User: The target is the Holliday junction resolvase from a Candidatus Bathyarchaeota archaeon.

Target sequence: MVREVDKDEIRRWRKRGFYSENALVKLLTKNGYHAVRIPVSNPSLSPLPDVIARKDKHIYAFEVKNASYYAYFPKQQIEKLFRFLDELVPIEKQYKHPITAAHLGKRWIFKEITWADWEKNKIAEKVRILKRDRGNFDLIKGS

Starting nanobody, numbered sequentially along the chain: QVQLVESGGGLVQPGRSLRLSCAASGYDISGKPAAWYRQAPGKQRELVASIVNDDLKMYADSVKGRFTISRDNGKNTVYLQMNSLKPEDTAVYYCNVGFLRYWGQGTQVTVSS

The two are predicted to dock like this:
């Protein structure tokens, strides 16, 4: 934790997704995941997710958005999750979890996108997560 | 210009070990994903191991528990430690960085009695 950084600098970091990505890593770690934030030096050359986590034989790839009321995940960002899991994670698809994670105010809402939907081209041009949504993934249960 | 040079392959008996190295130049591997692939004769290239950062490493089921991917950022080099080698591990092993963009020329591993 940075304790002597001025409040405007902290506000800029929190306004960007770095705060939310770090908060997600802490939340996942507290719940038994081995999680890391992915620092990307050259994002145009790499379809890396914002956060990756492992628990048992399951791998979870997260795109993270921070907003007040709702978040949009363009299909392109969702496709990057699937490409990462398909191309860099050498395990069976049932153990790979592409997840959109919306940090809306003080709440986290998670929506896992299924491999079936992606393979059948049923992914909408964007996934929207509203503050009132329940989500479909419980990180405590891993499902 | 990016170059990847794999080394450390060879002919070994089953049960023995080899350590593959992939020295990169023109590309800084620090904090970036890297992978090892292999291709046996007549088969498609397959992902064997990947490293996203020093703490997150993933392996194909066929090598889990026997192979370890690692890297040394100071030497700009990616490694694959291969223990308890089996004849089915026989293949040309390729290092990959830049998310499928940069490949080495490969190093042959042959496991035979």
């Amino acid at each position: 934790m940075v304790r002597e950084v001025d409040k405007d600098e902290i506000r800029r970091w929190r306004k960007r997704g770095f705060y939310s990505e770090n908060a997600l890593v802490k939340l996942l770690t507290k719940n038994g995941y081995h999680a890391v934030r992915i620092p990307v030096s050259n994002p145009s050359l790499s379809p890396l997710p914002d956060v990756i986590a492992r628990k048992d034989k399951h791998i979870y790839a997260f795109e993270v958005k921070n907003a007040s009321y709702y978040a949009y995940f363009p299909k392109q960002q969702i496709e990057k999750l699937f490409r990462f899991l398909d191309e860099l994670v050498p395990i069976e698809k049932q153990y790979k979890h592409p997840i959109t994670a919306a940090h809306l105010g003080k709440r986290w809402i998670f929506k896992e996108i299924t491999w079936a939907d992606w393979e059948k081209n049923k992914i909408a041009e964007k996934v929207r997560i509203l503050k009132r949504d329940r989500g479909n993934f419980d990180l405590i249960k891993g499902s | 210009q990016v170059q990847l040079v794999e080394s450390g392959g060879g002919l070994v008996q089953p049960g023995r070990s080899l350590r593959l190295s992939c020295a990169a130049s023109g590309y800084d591997i620090s904090g970036k994903p890297a992978a090892w692939y292999r291709q046996a004769p007549g088969k498609q290239r397959e992902l064997v191991a990947s490293i996203v950062n020093d703490d997150l490493k993933m392996y194909a089921d066929s090598v889990k528990g026997r192979f370890t991917i690692s890297r040394d950022n100071g030497k700009n080099t990616v490694y694959l430690q291969m223990n308890s080698l089996k004849p089915e591990d026989t293949a040309v092993y390729y290092c990959n960085v830049g998310f499928l963009r940069y490949w080495g020329q490969g190093t042959q591993v042959t496991v035979s009695s």

Reply: Every structure and every verdict on binding here comes from a computed prediction of the interface, not from measurement.

User: What does the first step, Lys57→Thr in the binder's CDR2, do?

Reply: Lys57 has no consistent contact with the target. The substitution is predicted to be damaging, so the starting design remains the baseline. The variant has no reliable binding pose, and the contacts do not explain why.

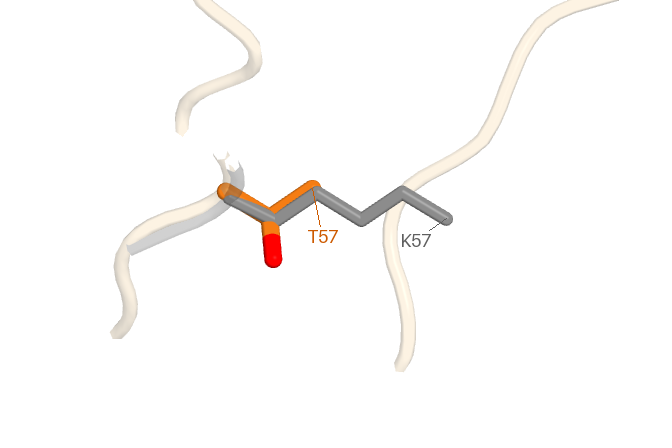
Lys57→Thr is overlaid on the earlier pose, old side chain gray and new orange, with no target residue (blue in these close-ups) near enough to draw. Only one of the repeated predictions is pictured each time, with dashes for its possible hydrogen bonds; the description keeps to bonds found in a majority of the models.

User: What about Ala35→Gln in CDR1?

Reply: Ala35 just grazes the target's Leu88. Glutamine is expected to hurt, and alanine stays. The binder can no longer be placed with confidence, perhaps because there is too little room beside Leu88 for a long polar side chain.

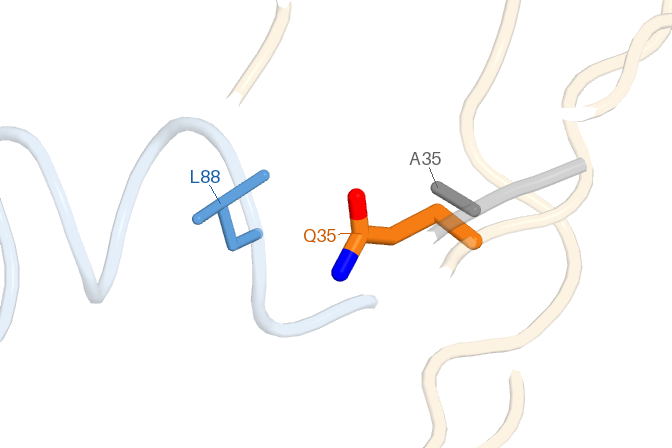
Ala35→Gln is shown beside target Leu88.

User: And Phe99→Met in CDR3?

Reply: Phe99 rests against the target's Pro47, Arg83, Glu87 and Leu88. Methionine is predicted to stabilize the complex greatly and enters the baseline. It lies against Pro47 and Leu88, and a close approach between two negative charges, binder Asp61 and target Glu92, disappears. A slimmer, flexible hydrophobic side chain may let the whole binder settle more comfortably.

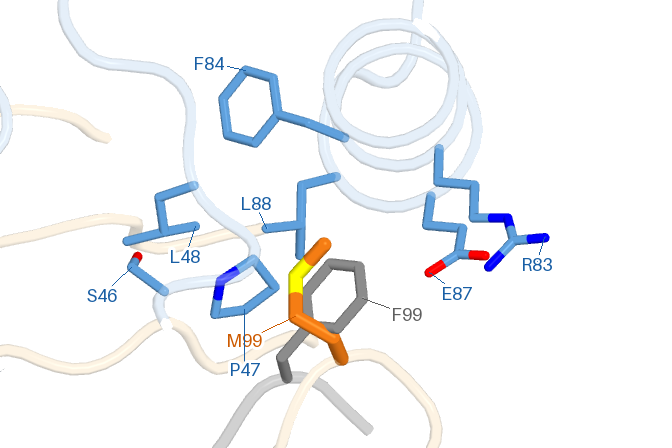
Phe99→Met is shown among target residues including Pro47, Arg83, Glu87 and Leu88.

User: How does Ala35→Lys fare?

Reply: Ala35 still makes only glancing contact with target Leu88. This step is computed to be strongly unfavorable and is dropped. The binder's Lys35 and Met58 both come to press on Leu88, but its Tyr37 loses a hydrogen bond to the backbone of target Glu87. Binder Leu47 also leaves target Val89, and binder Leu100 leaves Glu87. Both long replacements at position 35 probably crowd the interface.

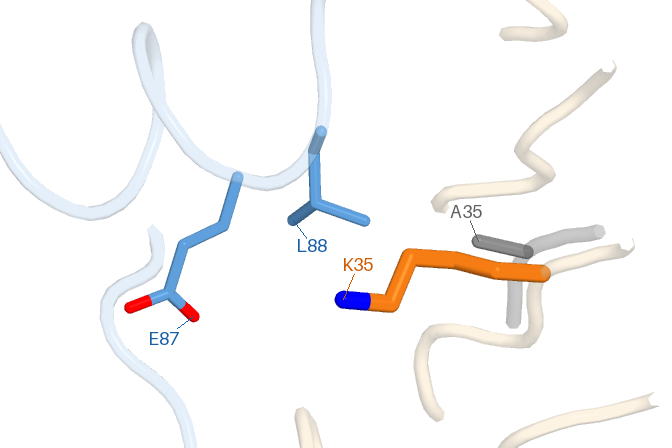
Ala35→Lys is shown with target Glu87 and Leu88.

User: What happens with Ser50→Leu + Met99→Tyr?

Reply: Ser50, in CDR2, touches target Leu88 and hydrogen bonds to its backbone, while Met99 meets target Pro47 and Leu88. The pair is expected to reduce affinity sharply, so the baseline holds. No dependable pose emerges. Leucine cannot make serine's side-chain hydrogen bond, and tyrosine returns a bulky ring to position 99, but their effects cannot be separated.

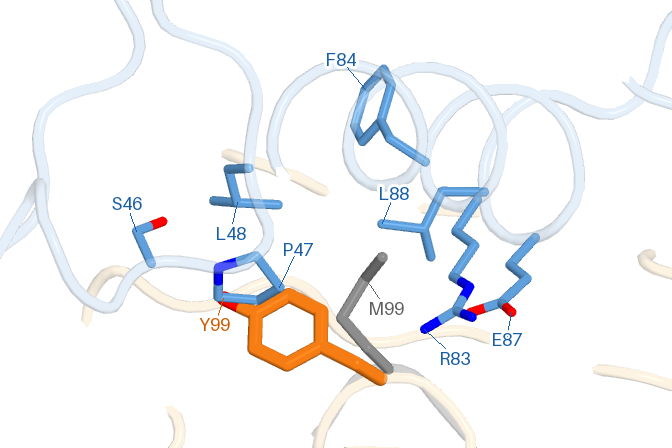
Met99→Tyr is overlaid on the earlier pose near target Pro47, Arg83, Glu87 and Leu88.

User: What does Pro33→Leu do in CDR1?

Reply: Pro33 nestles against the target's Leu48 and Leu88. Leucine is predicted to be highly damaging and is not kept. The binder's placement becomes uncertain. Although both residues are nonpolar, proline's compact ring may fit this spot, or hold the loop's shape, in a way leucine cannot.

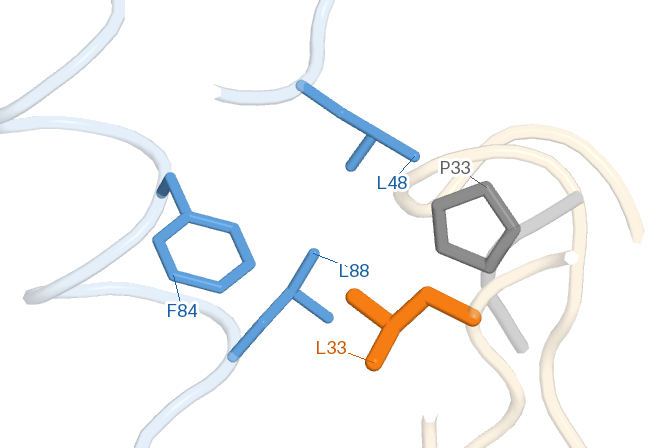
Pro33→Leu is shown with target Leu48, Phe84 and Leu88.

User: And Leu56→Gln in CDR2?

Reply: Leu56 leans on Ile52, in a strand of the target. The substitution is predicted to destabilize the complex severely, so leucine remains. The variant finds no convincing pose. Glutamine is of similar size, which suggests that its polar amide is a poor partner for the hydrophobic Ile52.

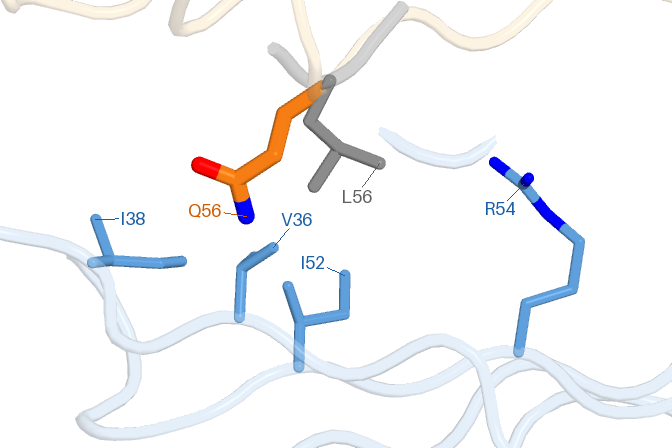
Leu56→Gln is overlaid on the earlier pose with target Val36, Ile38, Ile52 and Arg54.

User: How about Met58→Tyr, also in CDR2?

Reply: Met58 lies against Val89 and Pro90 in a target loop. Tyrosine is expected to hurt badly, and the baseline is unchanged. With no trustworthy pose, any reason is tentative, but its hydroxyl may be forced into nonpolar surroundings without a hydrogen bond partner.

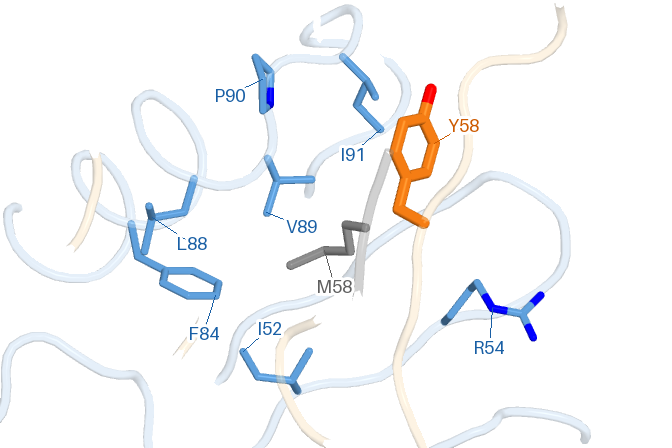
Met58→Tyr is shown near target Ile52, Phe84, Val89 and Pro90.

User: And Met58→Ile?

Reply: The same methionine, against target Val89 and Pro90, is replaced. Isoleucine is computed to be very unfavorable and is discarded. It still touches both residues, and binder Ala60 gains contact with Pro90, so the contacts alone do not explain the loss. Branching close to the backbone may give it an awkward shape or too little reach.

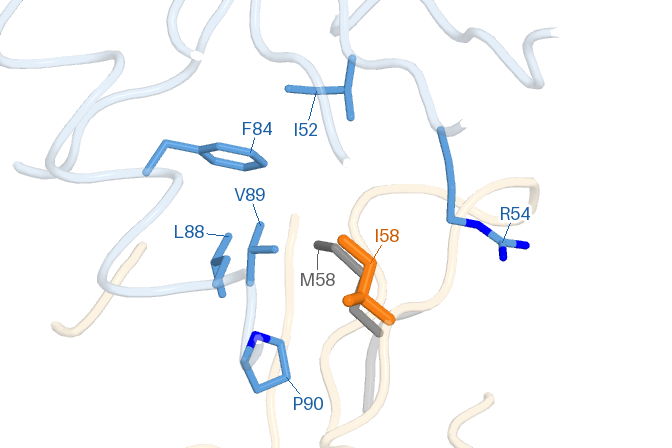
Met58→Ile is shown near target Ile52, Phe84, Val89 and Pro90.

User: What comes of Met99→Asn?

Reply: Met99 contacts the target's Pro47 and Leu88. Asparagine is expected to reduce affinity, so methionine stays. Asn99 keeps Pro47 but loses Leu88. A short polar side chain probably covers this nonpolar surface less well than methionine does.

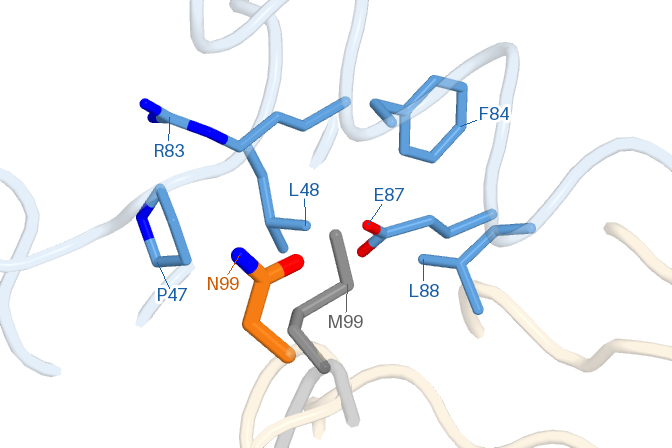
Met99→Asn is shown with target Pro47, Arg83, Glu87 and Leu88.

User: What about Met58→Phe?

Reply: Met58 still rests on target Val89 and Pro90. Phenylalanine is predicted to be highly advantageous and joins Met99 in the baseline. It retains both contacts and reaches the target's Ile59 and Phe84, while binder Ala60 settles onto Pro90. The ring seems to fill a hydrophobic pocket between strand, helix and loop that isoleucine cannot span. Tyrosine differs only by its hydroxyl, which supports the idea that this group is too polar or too large for the pocket.

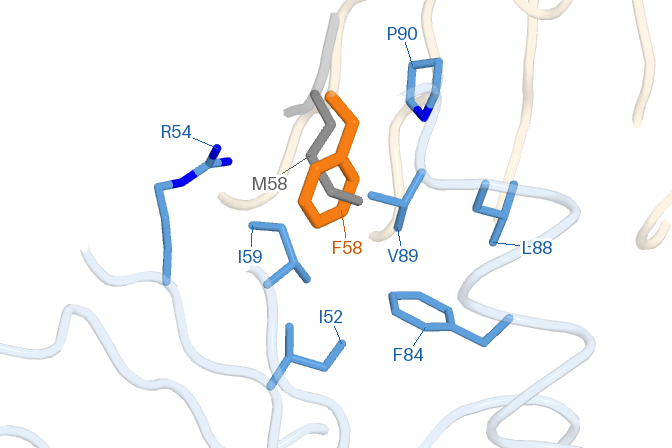
Met58→Phe is shown among target Ile59, Phe84, Val89 and Pro90.

User: How does the neighboring Tyr59→Pro turn out?

Reply: Binder Tyr59 only brushes target Pro90. Proline is predicted to destabilize the complex greatly and is left out. It brushes Pro90 too, but contacts move elsewhere. Binder Val52 trades target Leu48 for Ile52, binder Leu47 loses target Val89, and binder Met99 gains target Phe84. Proline restricts the backbone and lacks an amide hydrogen, so it may distort the segment carrying Phe58.

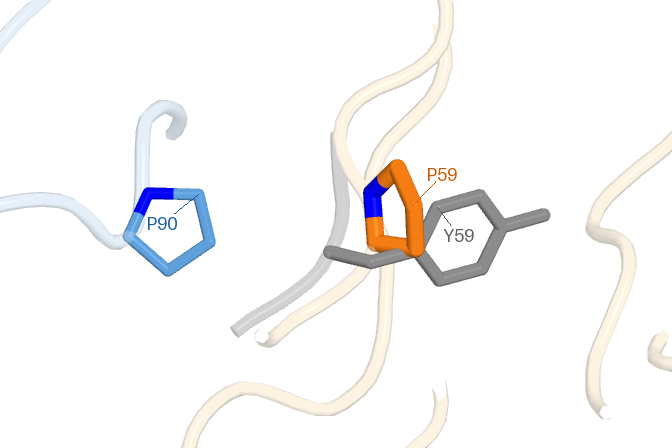
Tyr59→Pro is shown beside target Pro90.

User: And Asp28→Thr + Gly98→Asn?

Reply: Neither Asp28 in CDR1 nor Gly98 in CDR3 has a lasting contact with the target. The pair is predicted to be tolerated, with essentially no change, and is not carried forward. The new residues also stay clear of the target, which probably explains the neutral result, although binder Met99 picks up target Phe84.

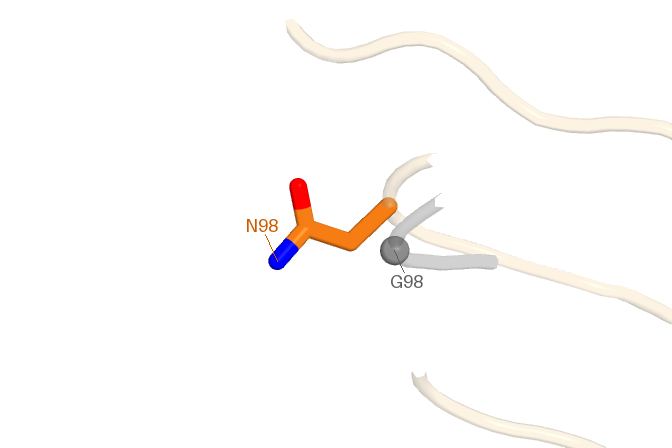
Gly98→Asn is shown with no target residue close enough to draw.

User: What does Lys57→Thr do on the present baseline?

Reply: Lys57 now lightly touches target Arg54. This time the substitution is computed to be neutral, and lysine stays. Threonine makes the same faint contact. Since it is predicted to be damaging in the starting design, the interface with Met99 and Phe58 may be better able to absorb a change at its edge.

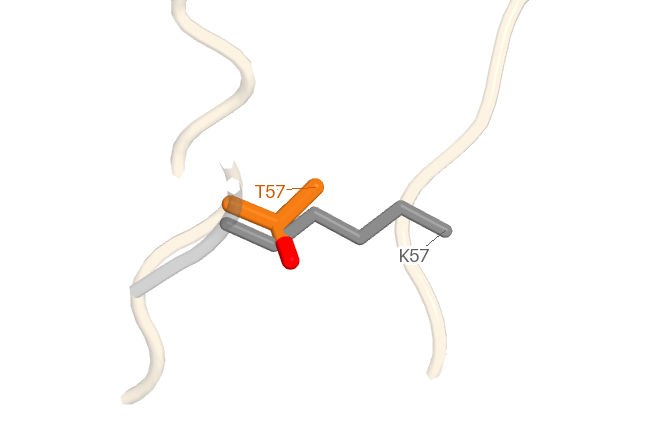
Lys57→Thr is shown with no target residue within drawing range.

User: How about Asn53→Thr + Leu100→Gln?

Reply: Asn53 in CDR2 skims target Ile38, and Leu100 in CDR3 sits against target Glu87. Together the substitutions are expected to enhance affinity, and both enter the baseline. Thr53 has no persistent target contact, while Gln100 remains against Glu87. A polar amide may suit that charged neighbor better than leucine does, but neither substitution is tested alone, so neither can take the credit.

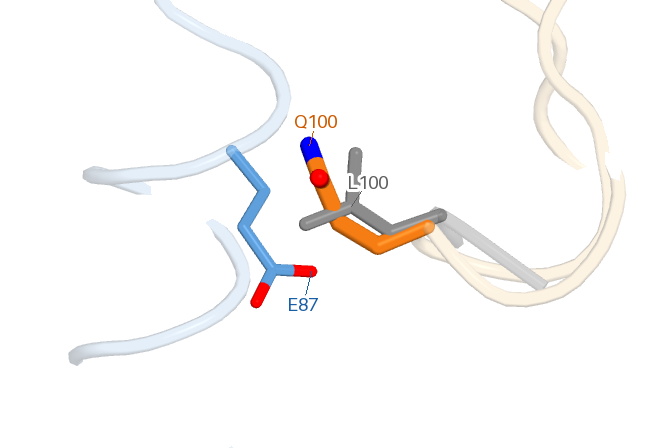
Leu100→Gln is shown beside target Glu87.

User: What happens with Ser50→Gln + Leu56→Phe?

Reply: Ser50 contacts target Leu88 and hydrogen bonds to its backbone, and Leu56 lies on target Ile38 and Ile52. The combination is computed to be strongly unfavorable, so the baseline stands. The binder shifts, with Phe56 spreading over the target's His34, Val36, Ile52, Ala53, Arg54 and Ile59, and binder Asp55 reaching His34 and Val36. Gln50 still touches Leu88 but lacks the hydrogen bond. Binder Tyr37 loses its bond to target Glu87, and binder Leu47 leaves target Leu88 and Val89. The added contact apparently cannot repay these losses, though either substitution could be responsible.

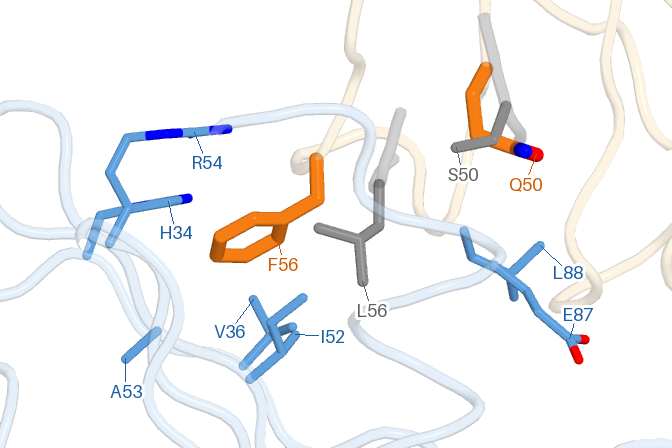
Ser50→Gln + Leu56→Phe is shown with target His34, Val36, Ile52, Ala53, Arg54, Glu87 and Leu88.

User: Which design is best overall?

Reply: It carries Asn53→Thr + Met58→Phe + Phe99→Met + Leu100→Gln. Its interface is modelled with confidence, and it is predicted to bind far better than the starting design.

Final sequence: QVQLVESGGGLVQPGRSLRLSCAASGYDISGKPAAWYRQAPGKQRELVASIVTDDLKFYADSVKGRFTISRDNGKNTVYLQMNSLKPEDTAVYYCNVGMQRYWGQGTQVTVSS

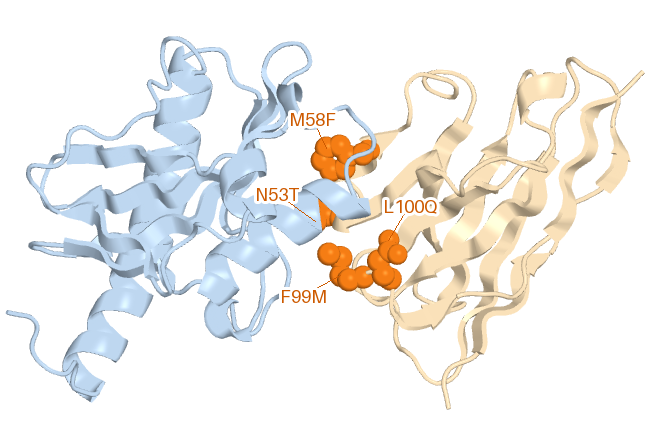
The final complex is shown with the target pale blue, the binder pale orange and the side chains that differ from the start as orange spheres.

User: What does this target want from a binder?

Reply: The predictions favor a closely fitted, mostly hydrophobic surface around the target's Phe84, Glu87, Leu88, Val89 and Pro90, where a helix runs into a loop. On the binder, that means phenylalanine at 58 to reach the pocket, flexible nonpolar methionine at 99, compact Pro33 and Ala35 beside Leu88, and Leu56 against target Ile38 and Ile52. Binder Leu47, Val52 and Ala60 complete the nonpolar surface, while Tyr37 and Ser50 hydrogen bond to the target backbone at Glu87 and Leu88. Thr53 and Gln100 are favored as a pair.

The predictions argue against long side chains at binder position 35, leucine at 33, polar amides at 56 or 99, tyrosine or isoleucine at 58, and proline at 59. Both steps that replace Ser50 are predicted to be highly damaging, although each includes another substitution. Added contact is favored where it preserves the hydrogen bonds to the target backbone and the fit around Leu88.